# A nanobody against a Marinobacter PP-loop protein

An aspartate ends the target chain, closing a short acidic tail that follows a β-strand. The target was a PP-loop protein from Marinobacter, possibly a single domain of it, and the binder was a 124-residue nanobody. Every structure and binding outcome below was computed, and none was measured.

Target sequence: MDAAADREPELLGQGYSVRRFQHRLYLVAAQNPLPEGSQSVLPQQTLRWGEWTLALAWQSNDHNQGNDQQIGPPPIRVSTRQGGERIRFHPDGPAKVVKKWLQEQAVPPWERARLPLVFAGCGAAEELIAVGFLWCSEKYSGSAPPSGWRLIVGRDCD

Starting nanobody: QVQLVESGGGLVQTGDSLRLSCAASGRTLSTGATGWFRQAPGKERELVAAINWNGGNTYYADFAKGRFTISRDNAKNMLYLRMSSLKPEDTAVYYCAAERLRVNDPGYWEYAYWGQGTQVTVSS

Residues are numbered sequentially along each chain, not by an antibody scheme. All mutations were in the nanobody, and each round was compared with the baseline, the best design up to that point. The starting design could not be placed reliably on the target.

## The terminal strand and tail

In round 1, our model estimated that Val103→Thr, in CDR3, boosted binding. The complex now had a defined pose, with Thr103 hydrogen bonding to the backbone of target Val153. Threonine is close to valine in shape but carries a hydroxyl, which plausibly suited the exposed polar backbone of a strand. The variant became the baseline.

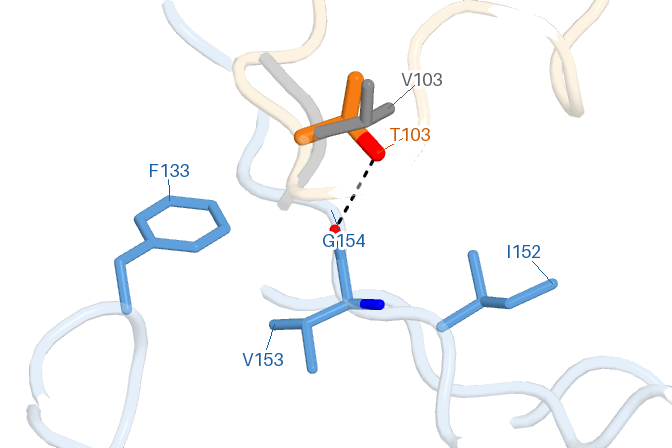
Val103→Thr near target Phe133, Ile152, Val153 and Gly154, with the old side chain gray, the new one orange and target residues blue. Each close-up shows one of several predicted models, with close polar atoms joined by dashes; only those that persist from model to model count as bonds in the text.

The Gly32→Ser variant of round 2 should bind far more tightly than the baseline, and it was carried forward. This CDR1 glycine had grazed target Cys157, whereas serine made no lasting contact. Elsewhere, binder Arg100 gained a salt bridge to target Asp156, Tyr108 reached target Ala57, and Asn104 exchanged target Ile152 for Phe133. The effect was apparently indirect, perhaps because serine restricted a flexible loop.

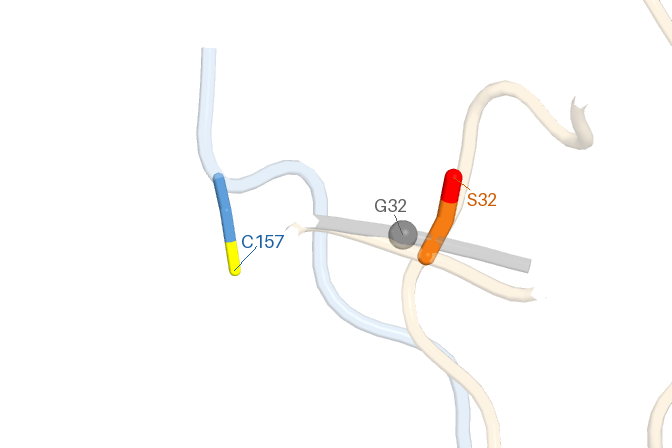
Gly32→Ser beside target Cys157.

In round 3, Leu101→Tyr likely made the nanobody a much looser binder, and it was not kept. The CDR3 leucine had lain against target Gly154, Arg155 and Asp156. Tyrosine left Gly154, met target Thr53 and hydrogen bonded to target Arg48, while binder Tyr108 lost target Ala57. The larger ring may have shifted the loop, but with other contacts gained as well, the size of the loss was not explained.

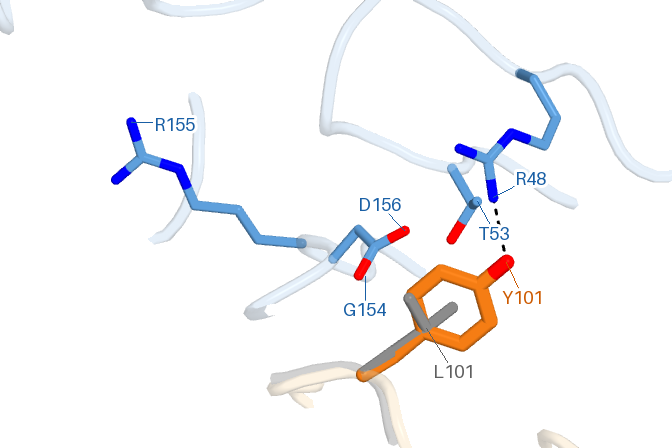
Leu101→Tyr with target Arg48, Thr53, Gly154, Arg155 and Asp156.

The Arg27→Gly variant of round 4, modelled with the target, was seemingly a far weaker binder and was discarded. Arg27, in CDR1, had formed a salt bridge with the target's terminal Asp158, and the variant had no dependable pose. Glycine both removed the charge and loosened the backbone, and either could have mattered.

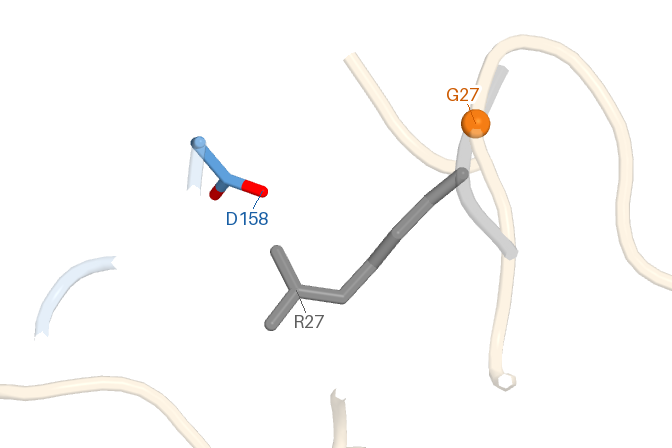
Arg27→Gly near target Asp158, with the variant laid onto the baseline pose.

## CDR3 along the strand

Introduced into the baseline in round 5, Leu101→Lys/Tyr108→Ile/Trp109→Ile produced a large predicted loss of binding and was rejected. Binder Tyr108 had covered target Ala55, Ala57 and Ile152, and Trp109 had covered target Thr53 and Ile152 through Gly154. The variant could not be docked with confidence. Isoleucines probably covered this surface less well than broad rings, although the lysine at 101 could also have been responsible.

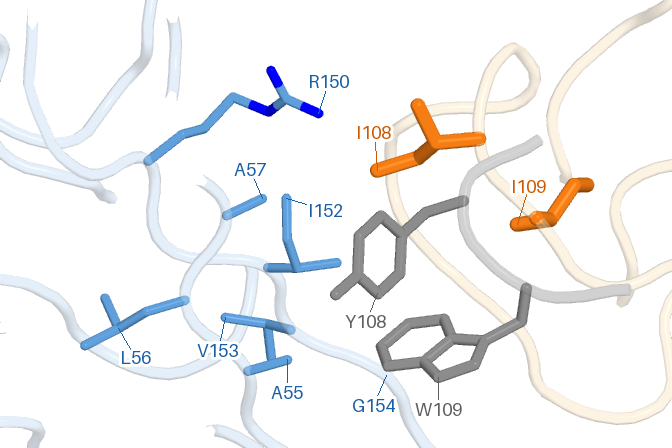
Tyr108→Ile and Trp109→Ile, laid onto the baseline pose, near target Ala55, Ala57, Ile152 and Gly154.

Per the model, binding after Arg102→Pro in round 6 moved sharply downward, so the baseline stood. Arg102 had rested against target Phe133 and Cys157 and made a backbone-to-backbone hydrogen bond with target Arg155. Proline lacks an amide hydrogen and constrains the chain, so it probably disrupted this pairing. No reliable pose remained.

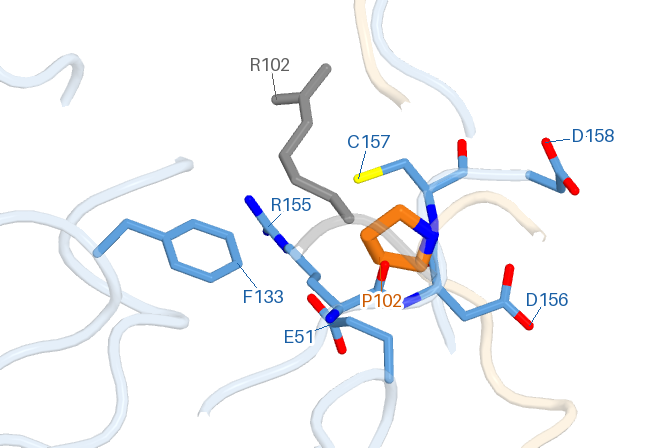
Arg102→Pro, laid onto the baseline pose, near target Phe133, Arg155 and Cys157.

For round 7, our model estimated that Leu101→Ala/Arg102→Ser/Asp105→Glu greatly diminished binding, and the set was dropped. The first two mutations shortened side chains that had lain along the target's strand and tail. The third lengthened Asp105, which had paired with target Arg150 and touched target Ile152. The pose became uncertain, and the three effects could not be separated.

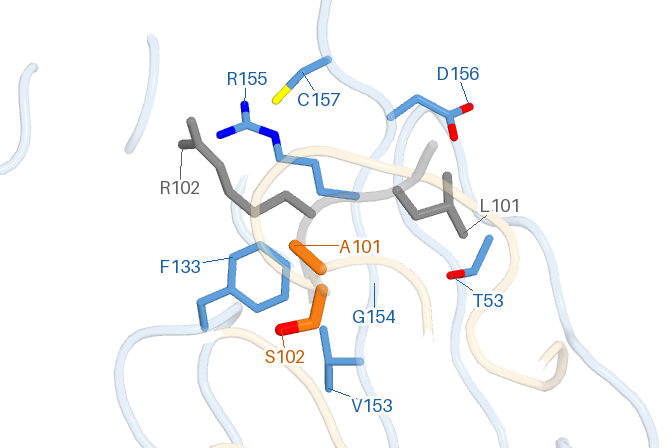
Leu101→Ala and Arg102→Ser near target Phe133 and Gly154 through Cys157.

The Arg102→Ile/Asn104→Ile/Trp109→Asn variant of round 8 should bind far less tightly than the baseline, and it was not retained. Binder Asn104 had touched target Phe133 and hydrogen bonded to the backbone of target Val153. Isoleucine offered no polar side-chain group there, while the other mutations removed the long arginine and the tryptophan ring. Any of these could have accounted for the absence of a trustworthy pose.

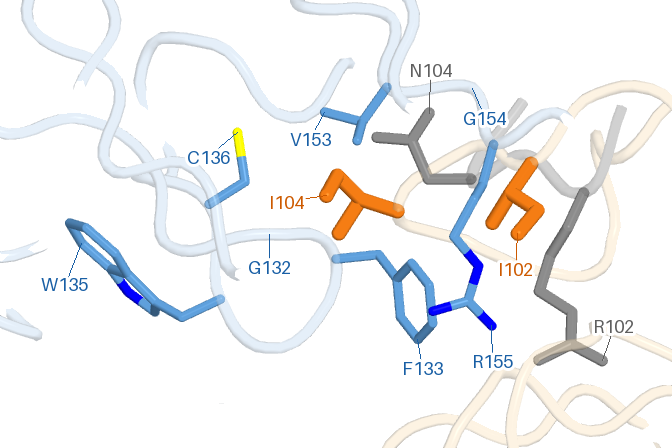
Arg102→Ile and Asn104→Ile near target Phe133, Val153 and Arg155.

## Where CDR1 and CDR3 meet the tail

In round 9, Thr31→Arg/Glu99→Leu/Leu101→Tyr likely made the nanobody a tighter binder, and all three mutations entered the baseline. Thr31, in CDR1, had only brushed target Cys157 and Asp158. Arginine lay against Cys157, hydrogen bonded to its backbone and formed a salt bridge with Asp158. Position 99 had no persistent target contact before or after, and Tyr101 kept the leucine's contacts, including target Gly154.

Binder Arg100 also gained a backbone hydrogen bond with target Cys157 and contact with Asp158. In exchange, binder Tyr108 lost target Ala57, and Arg102 approached the like-charged target Arg155. Arg31 was a plausible source of the gain, but it was not isolated here. Set against round 3, the result suggested that the effect of Tyr101 depended on its neighbours.

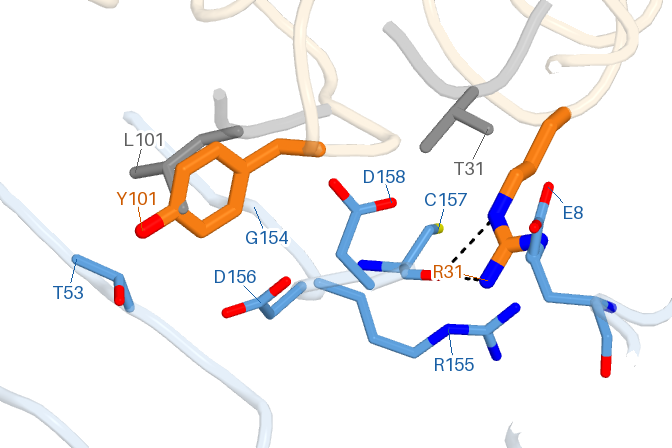
Thr31→Arg and Leu101→Tyr with target Gly154 through Asp158.

The Ala33→Pro/Tyr101→Phe/Thr103→Val variant of round 10 was seemingly a much weaker binder in the modelled complex and was set aside. Valine touched target Gly154 but lost the hydrogen bond to target Val153, consistent with round 1. Phe101 moved from Gly154 toward target Thr53, and binder Trp109 also left Gly154. Position 33 stayed out of contact, although proline could have altered CDR1.

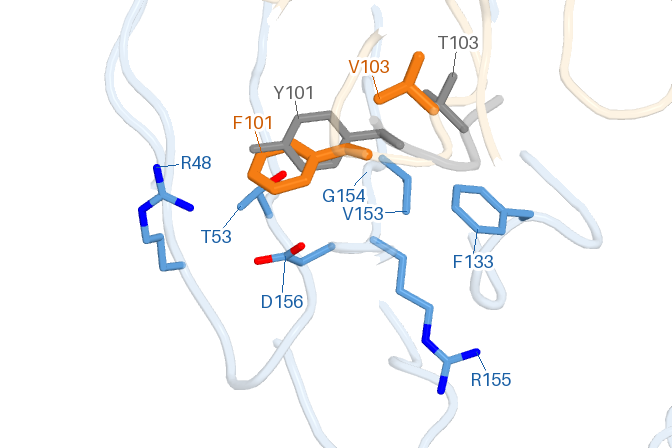
Tyr101→Phe and Thr103→Val near target Thr53 and Val153 through Asp156.

Introduced into the baseline in round 11, Arg102→Gly produced a predicted loss of binding and was not adopted. Glycine kept the backbone bond to target Arg155 and removed the nearby like charge, but gave up contact with target Phe133 and Cys157. The tail also lost its salt bridge to binder Arg27, its backbone bond to Arg31 and its hydrogen bond to Tyr113. The arginine side chain may therefore have helped to hold the tail in position.

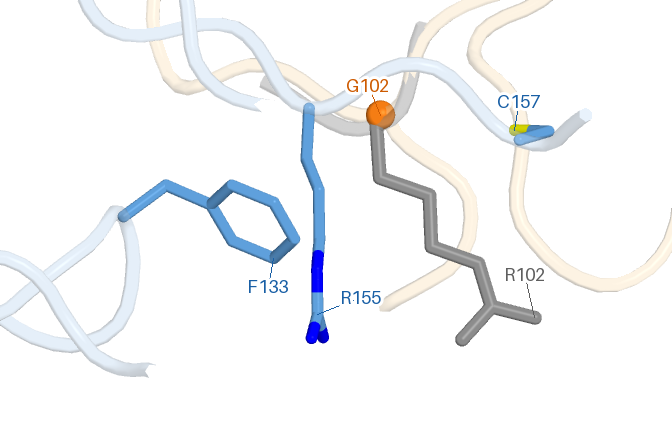
Arg102→Gly with target Phe133, Arg155 and Cys157.

Per the model, binding after Ser30→Leu/Tyr101→Lys/Tyr108→Leu in round 12 moved steeply downward, leaving the baseline unchanged. Lys101 formed a salt bridge with target Asp156 but sat near the positive target Arg48, and binder Arg100 lost its own bridge to Asp156, suggesting competition. Leu108 kept target Ile152 but lost Ala55, and position 30 remained out of contact. The Arg27 salt bridge and the Arg31 hydrogen bond to the tail also disappeared.

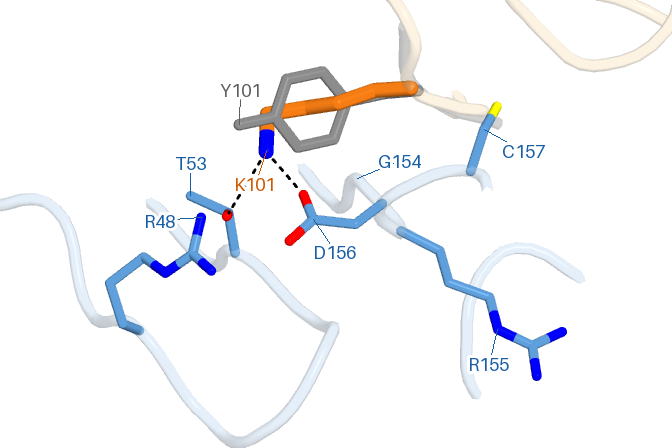
Tyr101→Lys near target Arg48, Arg155 and Asp156.

For round 13, our model estimated that Arg100→His/Arg102→Leu/Tyr113→Asp strongly diminished binding, and the set was rejected. His100 kept the backbone bond to target Cys157 and hydrogen bonded to target Asp158, but lost the salt bridge to Asp156. Asp113 lost the tyrosine's hydrogen bond to Asp158, whereas Leu102 preserved the arginine's packing and backbone bond. Removing two positive charges and adding a negative one probably suited the acidic tail poorly.

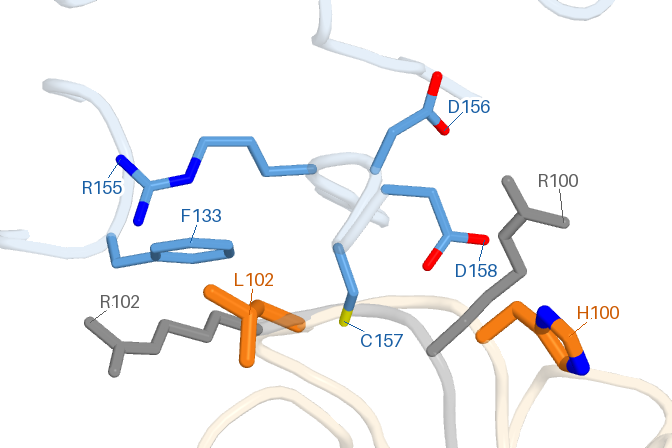
Arg100→His and Arg102→Leu near target Phe133 and Arg155 through Asp158.

The Arg100→Leu/Tyr101→Leu/Arg102→Gln variant of round 14 should bind less tightly than the baseline, and it was not kept. Leu100 only skimmed target Asp156 and Cys157, with neither the salt bridge nor the backbone bond. Leu101 lost Asp156, and Gln102 lost Cys157 while keeping target Phe133 and the Arg155 backbone bond. Binder Arg31 and Tyr113 also lost hydrogen bonds to the tail, again pointing to a weakened hold on it.

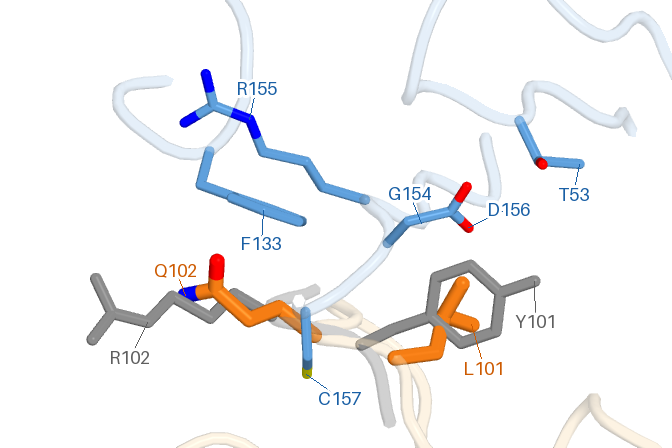
Tyr101→Leu and Arg102→Gln near target Phe133 and Gly154 through Cys157.

## Individual side chains facing the strand and tail

In round 15, Arg100→Lys likely made the binder neither tighter nor looser, so arginine stayed. Lysine reproduced the salt bridge to target Asp156, the backbone bond to Cys157 and the contact with Asp158. A long, positive side chain of either kind appeared sufficient.

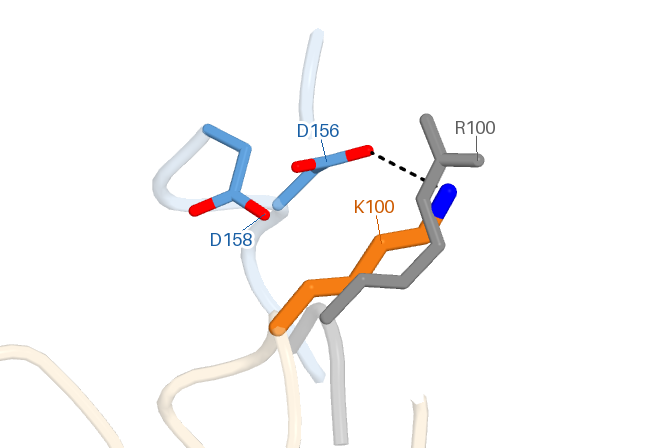
Arg100→Lys with target Asp156 and Asp158.

The Thr103→Trp variant of round 16, modelled with the target, was seemingly a far weaker binder and was discarded. It lacked the hydroxyl of Thr103, which had hydrogen bonded to the backbone of target Val153, and it had no credible pose. The bulky indole probably also kept CDR3 from approaching the strand.

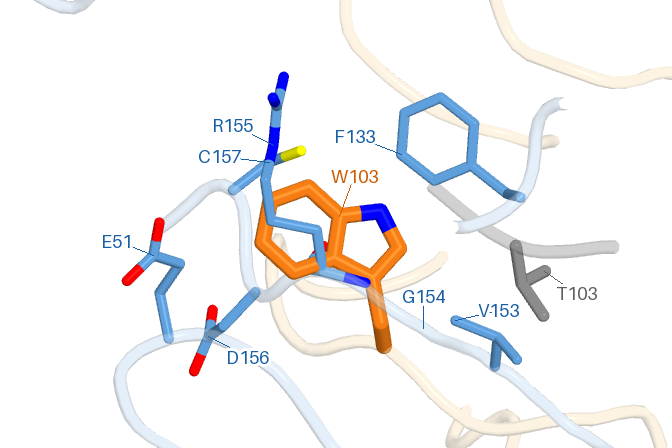
Thr103→Trp, laid onto the baseline pose, near target Phe133, Val153, Gly154 and Arg155.

Introduced into the baseline in round 17, Arg31→Pro produced a large predicted loss of binding and was not adopted. Proline still touched target Cys157 but lost the hydrogen bond to its backbone and the salt bridge to Asp158. Binder Arg100 also lost contact with Asp158. This supported a role for Arg31, although proline may additionally have distorted CDR1.

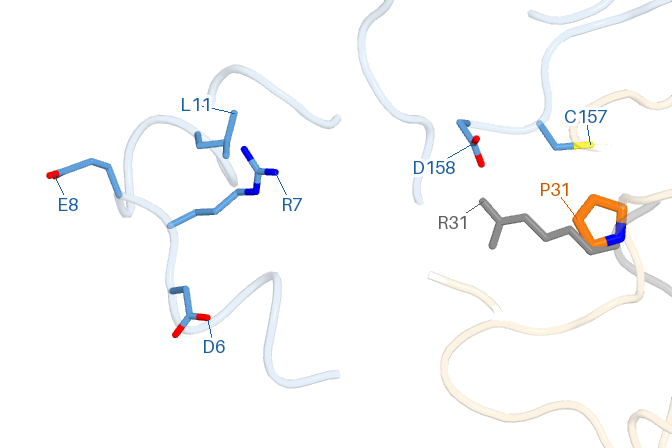
Arg31→Pro near target Cys157 and Asp158.

## The complex and the target's preferences

The best design was the round 9 baseline, carrying Thr31→Arg/Gly32→Ser/Glu99→Leu/Leu101→Tyr/Val103→Thr. It had a confidently modelled interface and was predicted to bind far better than the starting nanobody.

Final nanobody: QVQLVESGGGLVQTGDSLRLSCAASGRTLSRSATGWFRQAPGKERELVAAINWNGGNTYYADFAKGRFTISRDNAKNMLYLRMSSLKPEDTAVYYCAALRYRTNDPGYWEYAYWGQGTQVTVSS

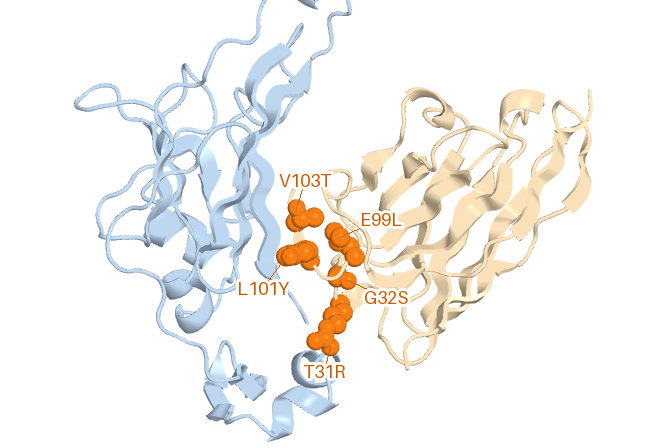
The final complex, with the target pale blue, the nanobody pale orange and side chains that differ from the start shown as orange spheres.

The predictions favored positive side chains around the target's acidic tail: binder Arg27 and Arg31 at Asp158, and arginine or lysine at position 100 facing Asp156. Along the target strand, they favored a CDR3 that hydrogen bonded to the backbone, with a small hydroxyl-bearing threonine at 103 and a long side chain at 102 against target Phe133 and Cys157. Serine was preferred to glycine at 32 despite making no stable contact, and tyrosine at 101 was accepted only alongside the mutations at 31 and 99.

Binder Asn104 at the target's Val153 backbone, Asp105 at Arg150, Tyr108 and Trp109 over Ile152, and Tyr113 at Asp158 also carried the modelled interface, but were changed only in combination. Binder Trp53, in CDR2, touched target Phe133 and was never varied. The predictions argued against proline at 31 or 102, glycine at 27 or 102, valine or tryptophan at 103, and combinations that stripped the aromatic rings or the positive charge facing the tail.